The target is a FabA-like protein from Rhodococcus.

Target sequence: MSAATPVATAIVIRPDADGAFEGSMVVDPDDPIFAGHYPGFPIYPGVCLAEVAHRVALTALGRPDIRLAEIESSRFLYPIAPGDRLLISGKAIGMRCAVDIHVAHQPQPVRAARVRLSFRSEDE

Starting minibinder sequence: SDVVREFLHLLESELGLDVYGDTNIRIPIDEILYGKPDETTVTFTATANDYTYEIEIHRTRISDDTFRIRFIITKYRGGEEVDRKEFSRIFTN

Predicted structure:
């Protein structure tokens, strides 16, 4: 299992008002992570969702020289499958970011994850 | 960073947590991976379905850029201990 492989999928984030943002990504059905997680029952790992949230938060905060200080809350509510389209939204204020992830399903999106992150300057 | 990803992946693997059901976890990343003391103990908890996990981390610096993390993970159901794991890994920053 190549569990240490970085998330390679492009994540598109567009800013909205007052630190809010929206974005999307498609879970690559050929992601090598699925061979090991889990054979015969592919599920996108929570760690990959945490990495997605981390990258999104860094982009949304837009600050140089910061590092993740705490995952304040990470909730995983619905399994994500190969090929699922993820709808990402959230709010970035100061050194903190809230990220919400839904799977684009009919008739409406399903909430799959909610991650709250805080950051610290590398100089502290 | 690569070390954050490696740590989170190891934690998820050993807890057996996945995206099924209602899973909640809080992780003090800075204290665990970037703490300045040569030795640090950090405790945090996670919940998944009917289970609660107490995670105790003992971080020991080996060199300027390497450290050992010893995990003690206790699994509870209904307030009763049902499993306990202990293992170590070396990380490079």
């Amino acid at each position: 299992m190549s569990a240490a492989t970085p998330v390679a999928t492009a994540i598109v984030i567009r800013p909205d008002a007052d630190g809010a943002f929206e974005g999307s990504m498609v879970v690559d059905p050929d992601d090598p992570i699925f061979a090991g997680h889990y054979p015969g029952f592919p599920i996108y790992p929570g760690v990959c969702l945490a990495e997605v949230a981390h990258r999104v938060a860094l982009t949304a905060l837009g600050r140089p020289d910061i590092r993740l200080a705490e995952i304040e809350s990470s909730r995983f509510l619905y399994p994500i499958a190969p090929g699922d389209r993820l709808l990402i939204s959230g709010k970035a204020i100061g050194m903190r970011c809230a990220v919400d992830i839904h799977v684009a399903h009919q008739p409406q999106p399903v909430r799959a994850a909610r991650v709250r992150l805080s950051f610290r300057s590398e100089d502290e | 960073s690569d070390v954050v990803r490696e740590f989170l992946h190891l934690l998820e693997s050993e807890l057996g947590l996945d995206v099924y059901g209602d899973t909640n976890i809080r992780i003090p990343i800075d204290e665990i991976l970037y703490g300045k003391p040569d030795e640090t103990t950090v405790t945090f908890t996670a919940t998944a379905n009917d289970y609660t996990y107490e995670i105790e981390i003992h971080r020991t610096r080996i060199s300027d850029d390497t450290f050992r993390i010893r995990f003690i993970i206790t699994k509870y159901r209904g307030g009763e201990e049902v499993d306990r794991k202990e293992f170590s890994r070396i990380f490079t920053n």

All structures here are computed, and each change in binding is a model's judgement of the predicted interface, not a measurement.

## Candidate 1: V4I, D18E, D30W

In the starting binder, Val4 grazes target Leu68 and Asp18 grazes target Tyr38, while Asp30 forms salt bridges with target Arg67 and Arg120. Together, V4I, D18E and D30W are predicted to be advantageous, and this candidate becomes the incumbent, the design on which further mutations are made.

Binder Ile4 now rests against Leu68, and Glu18 has no stable partner. Trp30 keeps a backbone hydrogen bond to target Ala69 and lies against both arginines, while binder Glu31 takes up a salt bridge with Arg120. Extra packing plausibly helps, though no single mutation can be credited.

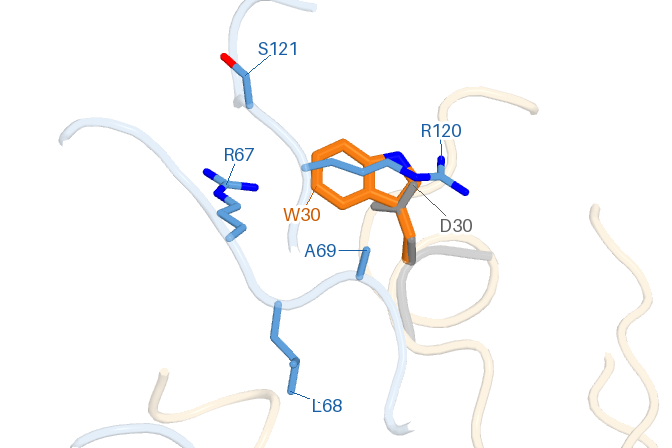
D30W, with the old side chain in gray, the new one in orange, and target residues including Arg67, Ala69 and Arg120 in blue. The close-ups each come from a single predicted structure, whose polar contacts are dashed; only those that persist from model to model count as bonds in the text.

## Candidate 2: E6V, E31M

E6V replaces a binder glutamate with no lasting target contact, and E31M replaces the one paired with target Arg120. Predicted binding is reduced, so the incumbent stays.

Neither new side chain engages the target. The lost salt bridge may contribute, as may putting hydrophobic groups where charges used to be.

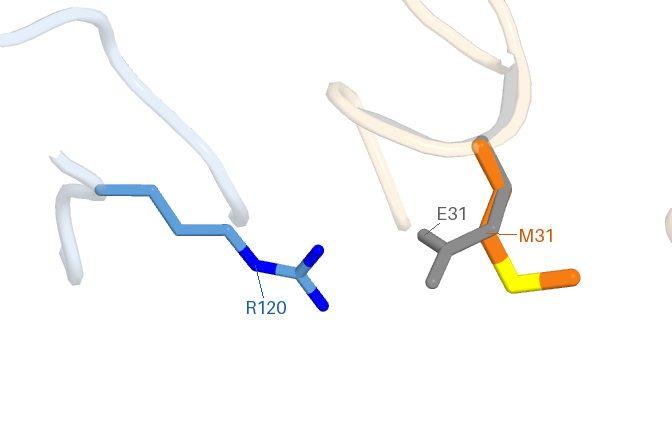
E31M beside target Arg120.

## Candidate 3: R5L, E18D, Y34L

Binder Arg5 lies against target Thr5 and Pro6, Glu18 is unengaged, and Tyr34 leans on target Arg67. The combination of R5L, E18D and Y34L is predicted to be damaging and is dropped.

Leu5 touches target Pro6 and Glu51, Asp18 hydrogen-bonds to target Tyr38, and Leu34 still meets Arg67. However, binder Glu12 loses its hydrogen bond to the backbone of target Val47, which suggests that the first helix sits less well.

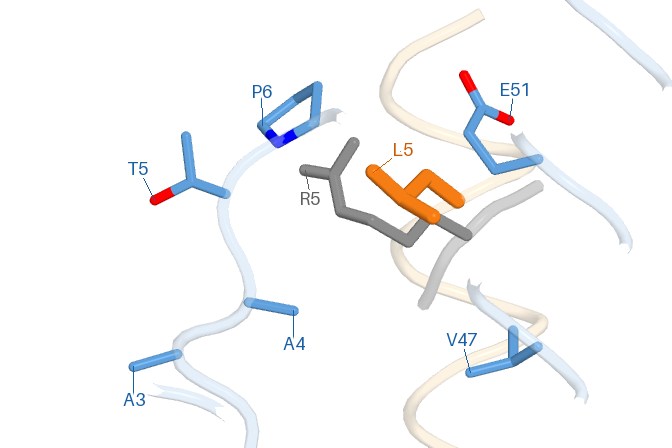
R5L near target Thr5, Pro6 and Glu51.

## Candidate 4: E6W, L8M, Y20L

E6W changes a binder position with no steady partner, L8M one touching target Ile71, and Y20L one touching target Phe41 and Ile43. Predicted binding is sharply reduced, and the incumbent stands.

Trp6 stays free, Met8 turns to target Val47, and Leu20 moves to target Tyr78 and Pro79. Binder Ile4 and Arg5 also lose their packing, so the first helix has probably shifted at a cost that the new contacts cannot repay.

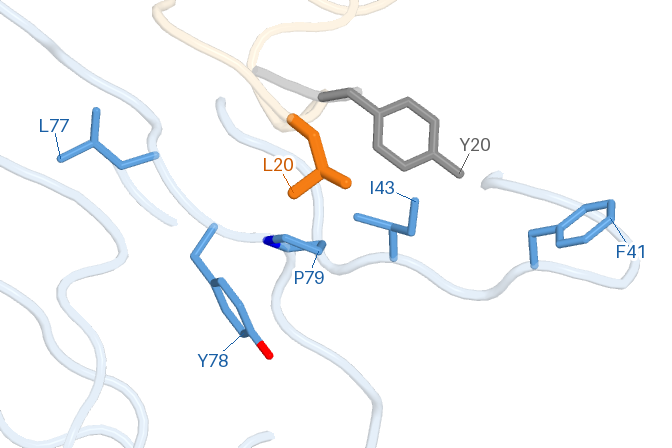
Y20L among target Phe41, Ile43, Tyr78 and Pro79.

## Candidate 5: I4E, W30D, I73T

Binder Ile4 touches target Leu68, Trp30 covers target Arg67, Ala69 and Arg120, and Ile73 is outside the interface. I4E, W30D and I73T are predicted to be very damaging as a set, and none is kept.

Asp30 recovers both salt bridges, but binder Glu31 loses its own, and Glu4 only skims target His54 and Leu68. A charge probably suits that leucine poorly, and Thr73 might weaken the binder's own fold.

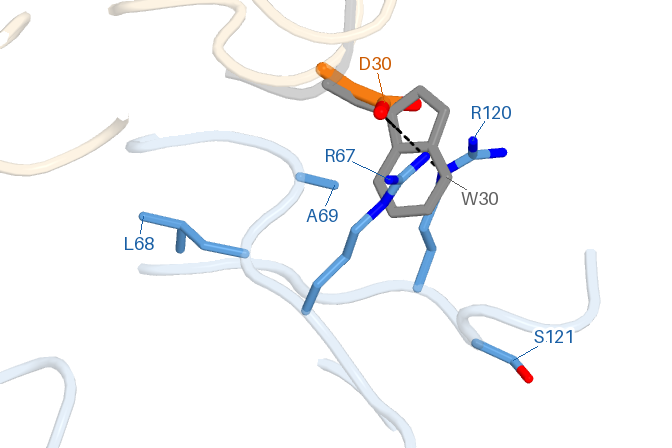
W30D beside target Arg67, Ala69 and Arg120.

## Candidate 6: R5L, D22Y

R5L removes the binder arginine next to target Thr5 and Pro6, while D22Y removes the aspartate paired with target Arg75. The incumbent remains, because predicted binding is reduced.

Leu5 now contacts target Glu51 and Tyr22 contacts target Leu77. The likely costs are a broken salt bridge and a leucine that offers the neighbouring carboxylate no hydrogen bond.

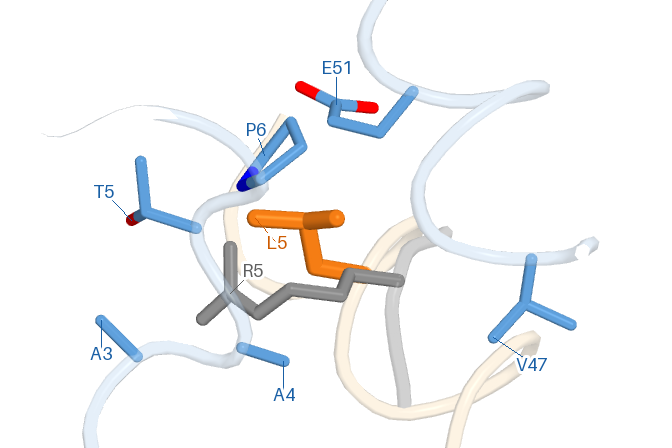
R5L with target Thr5, Pro6, Val47 and Glu51.

## Candidate 7: E6K, E18D, I27V

E6K and E18D alter binder residues without stable contacts. I27V shortens one that meets target Ile71 through both packing and a backbone hydrogen bond. These mutations are predicted to be tolerated, with no clear gain, so the incumbent is retained.

Val27 preserves both interactions, probably because it is also hydrophobic and β-branched. Binder Glu31 loses its salt bridge to target Arg120 with little apparent cost, so that bridge alone may not explain candidate 2.

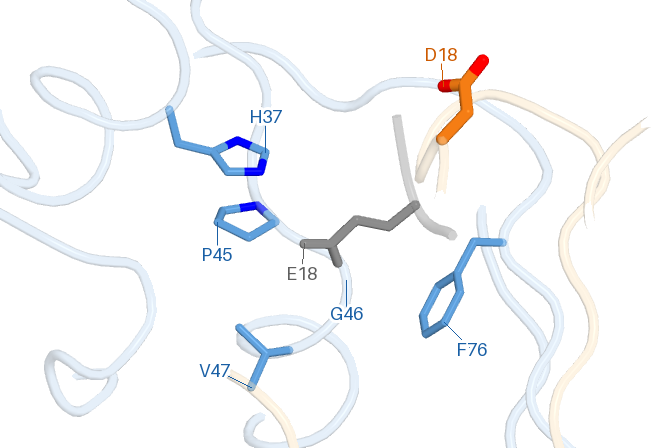
E18D with target His37, Pro45 and Gly46.

## Candidate 8: R5Q, E12D, I27A

Binder Arg5 touches target Thr5 and Pro6, Glu12 hydrogen-bonds to the backbone of target Gly46 and Val47, and Ile27 sits on target Ile71. With R5Q, E12D and I27A, predicted binding is greatly reduced, and the candidate is discarded.

The binder cannot be placed reliably, so its contacts are unknown. Alanine may be too small to cover Ile71, and aspartate may fall short of the target backbone.

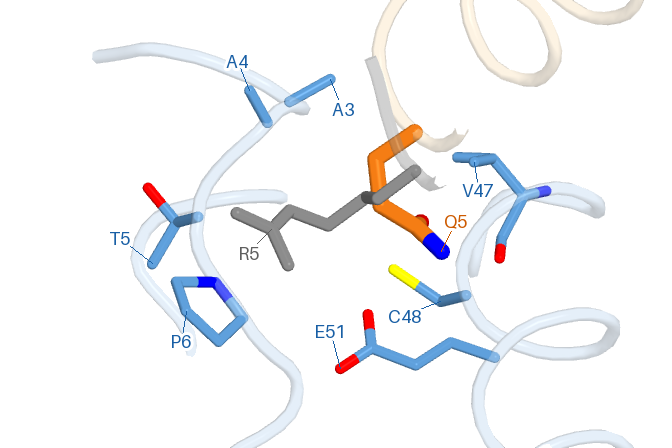
R5Q, overlaid on the incumbent's pose, near target Thr5, Pro6 and Glu51.

## Candidate 9: D22S, R26Q, I27V

D22S and R26Q neutralize the binder's salt-bridge partners for target Arg75 and Glu70, respectively, and I27V trims the residue on target Ile71. The trio is predicted to be strongly damaging and is not adopted.

Ser22 finds no steady partner, Gln26 hydrogen-bonds to Glu70, and Val27 holds its contacts. Since valine is tolerated in candidate 7, the lost charge pairs are the likelier cause.

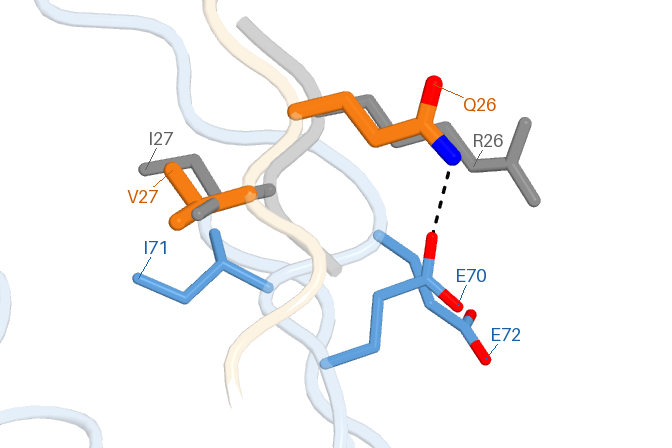
R26Q and I27V opposite target Glu70, Ile71 and Glu72.

## Candidate 10: R5K, N24T, E31D

Binder Arg5 contacts target Thr5 and Pro6, Asn24 rests on target Arg75, and Glu31 pairs with target Arg120. R5K, N24T and E31D leave predicted binding reduced and the incumbent in place.

Lys5 only brushes target Val47, Thr24 hardly reaches target Ser74 and Arg75, and Asp31 disengages. Every charge is conserved, so side-chain reach and shape seem to matter too.

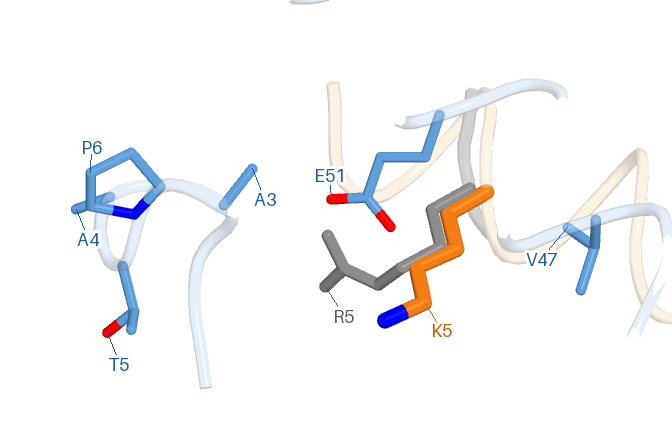
R5K near target Thr5, Pro6 and Val47.

## Candidate 11: P28E, Y34W

P28E replaces a binder proline in faint contact with target Ala69 and Glu70, and Y34W enlarges the ring against target Arg67. Predicted binding is severely reduced, and neither mutation is kept.

No dependable arrangement emerges. Proline may shape the backbone where the binder's first strand meets its second helix, or tryptophan may not fit; this pair cannot distinguish the two.

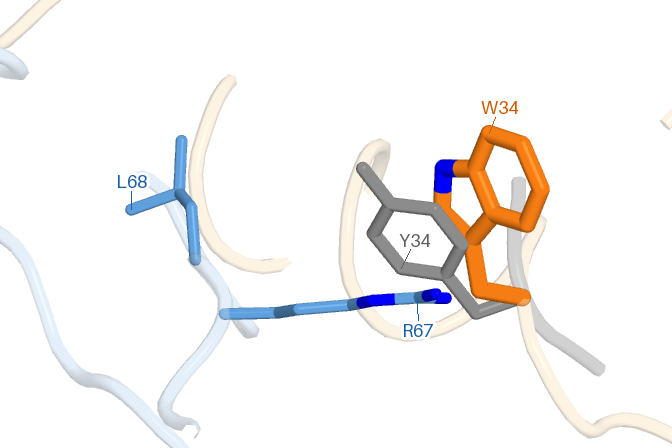
Y34W, superimposed on the incumbent's pose, beside target Arg67 and Leu68.

## Candidate 12: I25D, R26N

Binder Ile25 shares a backbone hydrogen bond with target Ser74, while Arg26 pairs with target Glu70 and touches Glu72. Combining I25D with R26N is predicted to be highly damaging, so the incumbent holds.

The modelled placement is too uncertain to interpret. Aspartate and asparagine are both poor strand formers, so they may disrupt the backbone pairing as well as remove a salt bridge.

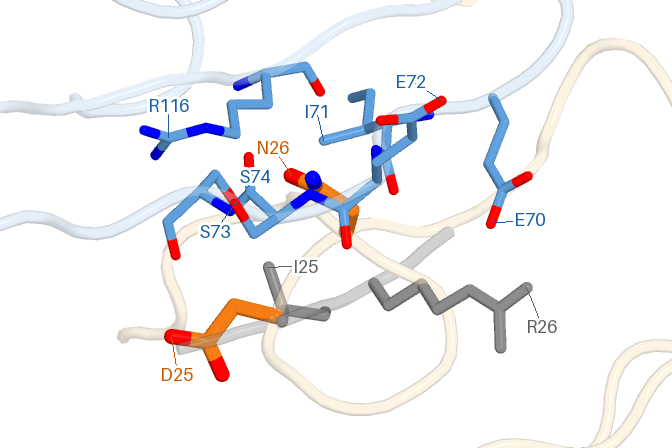
I25D and R26N, laid onto the incumbent's pose, along target Glu70 to Ser74.

## Candidate 13: R5N, E12F

R5N shortens the binder residue beside target Thr5 and Pro6. E12F replaces the glutamate hydrogen-bonded to the backbone of target Gly46 and Val47. Predicted binding is improved, making this the new incumbent.

Asn5 hydrogen-bonds to target Glu51, and Phe12 nestles against target Gly46, Val47 and Phe76. Burying a ring on this largely nonpolar patch may be more favorable than burying a charge, although the two mutations are not tested separately.

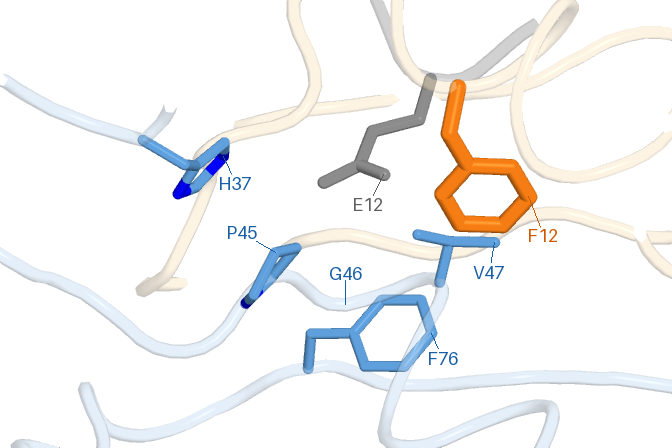
E12F among target Gly46, Val47 and Phe76.

## Candidate 14: G21L, I27M, P28A

Binder Gly21 lightly touches target Phe76 and Leu77, Ile27 lies on target Ile71, and Pro28 skims target Ala69 and Glu70. G21L, I27M and P28A are predicted to be severely damaging and are set aside.

The model finds no convincing position for the binder. Glycine and proline often set backbone geometry, and this second large drop involving Pro28 hints at such a role, though methionine may also suit the strand poorly.

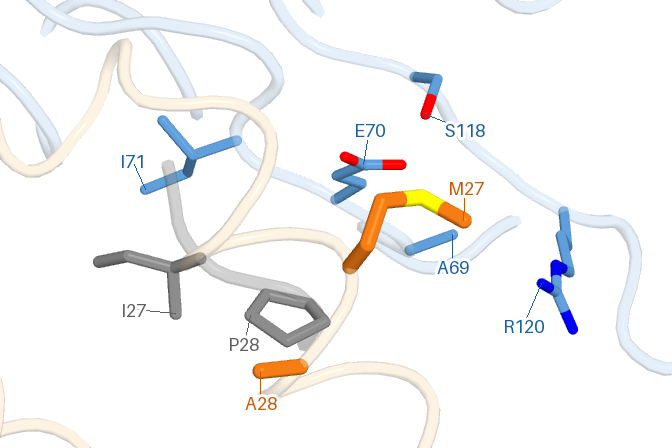
I27M and P28A, overlaid on the incumbent's pose, near target Ala69, Glu70 and Ile71.

## Candidate 15: D22P, I29L, W30Y

D22P removes the binder's charge partner for target Arg75. I29L alters the residue against target Leu68, Ala69 and Glu70, and W30Y the one against target Ala69 and Arg120. Predicted binding is reduced, and the incumbent carries on.

Leu29 and Tyr30 both remain packed and keep their backbone bonds to Ala69. Pro22 makes no lasting contact, and binder Thr23 and Asn24 lose interactions with Arg75, making that region the likelier source of the loss.

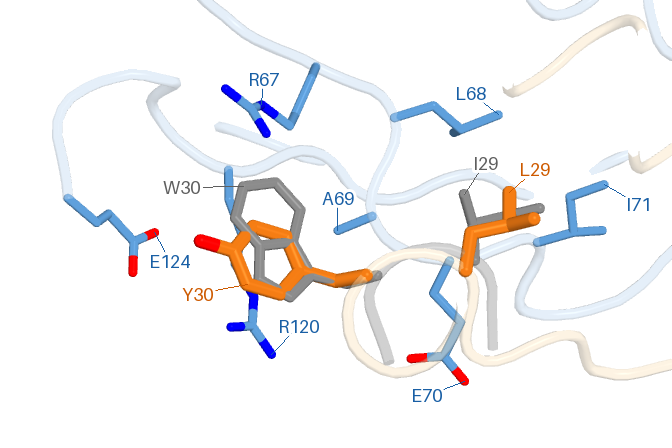
W30Y and I29L with target Arg67, Leu68, Ala69, Ile71 and Arg120.

## Candidate 16: D22T, N24Q, Y34R

Binder Asp22 and Asn24 both engage target Arg75, and Tyr34 rests on target Arg67. D22T, N24Q and Y34R are predicted to be damaging, so they go no further.

Gln24 still touches Arg75, but the salt bridge disappears, as do hydrogen bonds from the binder's strand to target Ser74 and Arg75. Arg34 pairs with target Glu122 yet sits near the positive Arg67. Both looser strand contacts and repulsion could contribute.

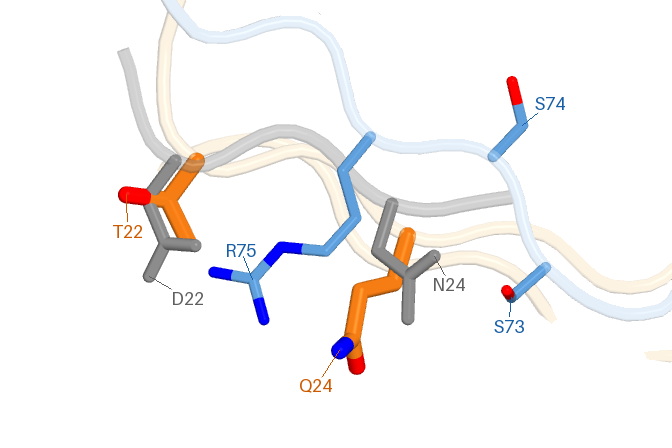
N24Q and D22T beside target Ser73, Ser74 and Arg75.

## Candidate 17: N5R, G16D, T23S

Binder Asn5 hydrogen-bonds to target Glu51, Gly16 has no regular partner, and Thr23 contacts target Arg75 and Phe76. N5R, G16D and T23S are predicted to be advantageous, and all pass into the new incumbent.

Arg5 bonds to the backbone of target Ala4 and lies on Pro6, Asp16 hydrogen-bonds to target Tyr38, and Ser23 bonds to the Phe76 backbone. Binder Glu18 gains hydrogen bonds to target His37 and Gly46, while binder Tyr20 loses its packing. The richer polar network probably outweighs that loss, but individual contributions are unresolved.

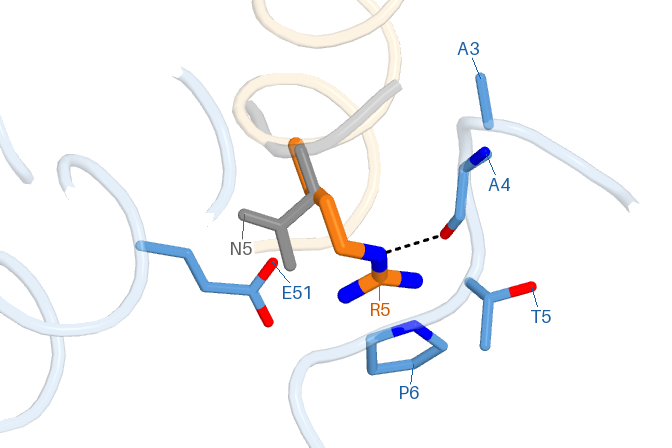
N5R near target Ala4, Pro6 and Glu51.

## Candidate 18: R5L, I27N

R5L replaces the binder arginine on target Ala4 and Pro6, and I27N makes the residue on target Ile71 polar. Predicted binding is much reduced, leaving the incumbent as it is.

There is no trustworthy complex to inspect. Earlier candidates carrying R5L lose less, which points tentatively to asparagine as a poor match for the hydrophobic Ile71.

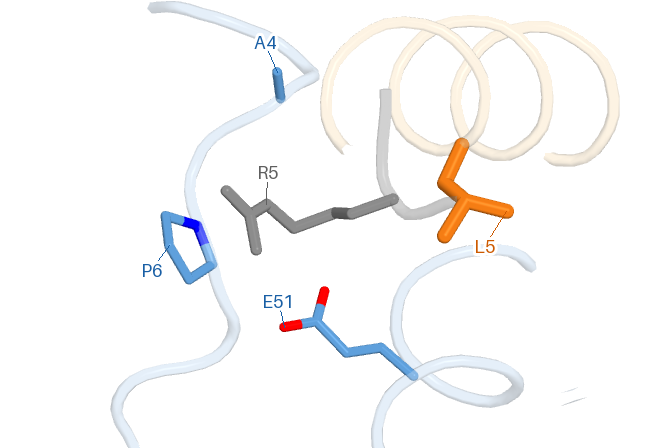
R5L, placed on the incumbent's pose, with target Ala4, Pro6 and Glu51.

## Candidate 19: H9Y, D22T

Binder His9 hydrogen-bonds to the backbone of target Ala3 and touches Ala4 and Val47, while Asp22 pairs with target Arg75. H9Y with D22T is predicted to be damaging, and the incumbent is kept.

Tyr9 contacts Ala3 and Val47 without the hydrogen bond, and Thr22 merely grazes target Phe76 and Leu77. Losing the two polar interactions is a plausible explanation.

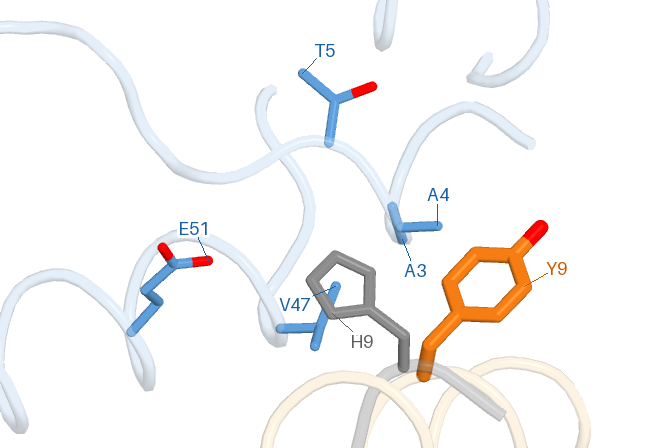
H9Y near target Ala3, Ala4 and Val47.

## The resulting design

Candidate 17 is the best overall, with predicted binding greatly improved over the start. It carries V4I, E12F, G16D, D18E, T23S and D30W, and position 5 is back to arginine.

Final sequence: SDVIREFLHLLFSELDLEVYGDSNIRIPIWEILYGKPDETTVTFTATANDYTYEIEIHRTRISDDTFRIRFIITKYRGGEEVDRKEFSRIFTN

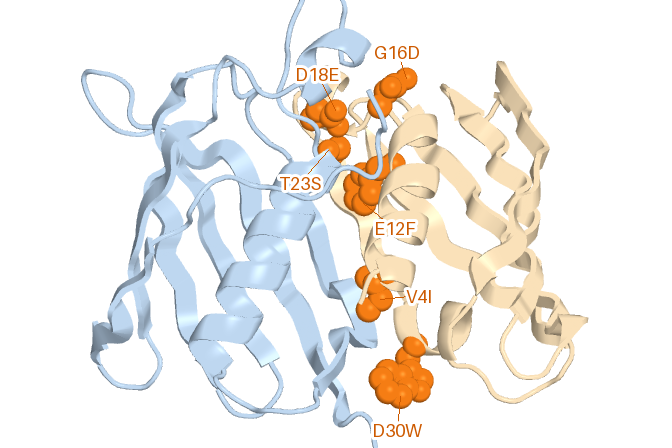
The whole final complex, with the target in pale blue, the binder in pale orange and side chains that differ from the start as orange spheres.

## What this target wants

The predictions favor a binder whose backbone, from position 23 to 30, pairs with target Phe76, Ser74, Ile71 and Ala69. Along this stretch they favor isoleucine or valine at binder position 27 against Ile71, with Asp22 facing target Arg75 and Arg26 facing target Glu70. Every candidate lacking Asp22 has reduced predicted binding, though each carries other mutations.

Around that strand, the preferred design is hydrophobic or aromatic: binder Ile4, Leu8 and Ile29 cover target Leu68 and Ile71, Phe12 meets target Val47 and Phe76, and Trp30 and Tyr34 lie against target Arg67. Polar side chains complete the interface, with binder Arg5 and His9 bonding to the target's N-terminal backbone, and Asp16 and Glu18 to target Tyr38 and His37.

Because the mutations come in groups, the cautions are inferences. The predictions argue against neutralizing binder positions 22 and 26, putting a tiny or polar residue at 27, placing poor strand formers at 25 and 26, or replacing Pro28. They also disfavor an acid at 4, leucine at 5 and a positive charge at 34 beside target Arg67.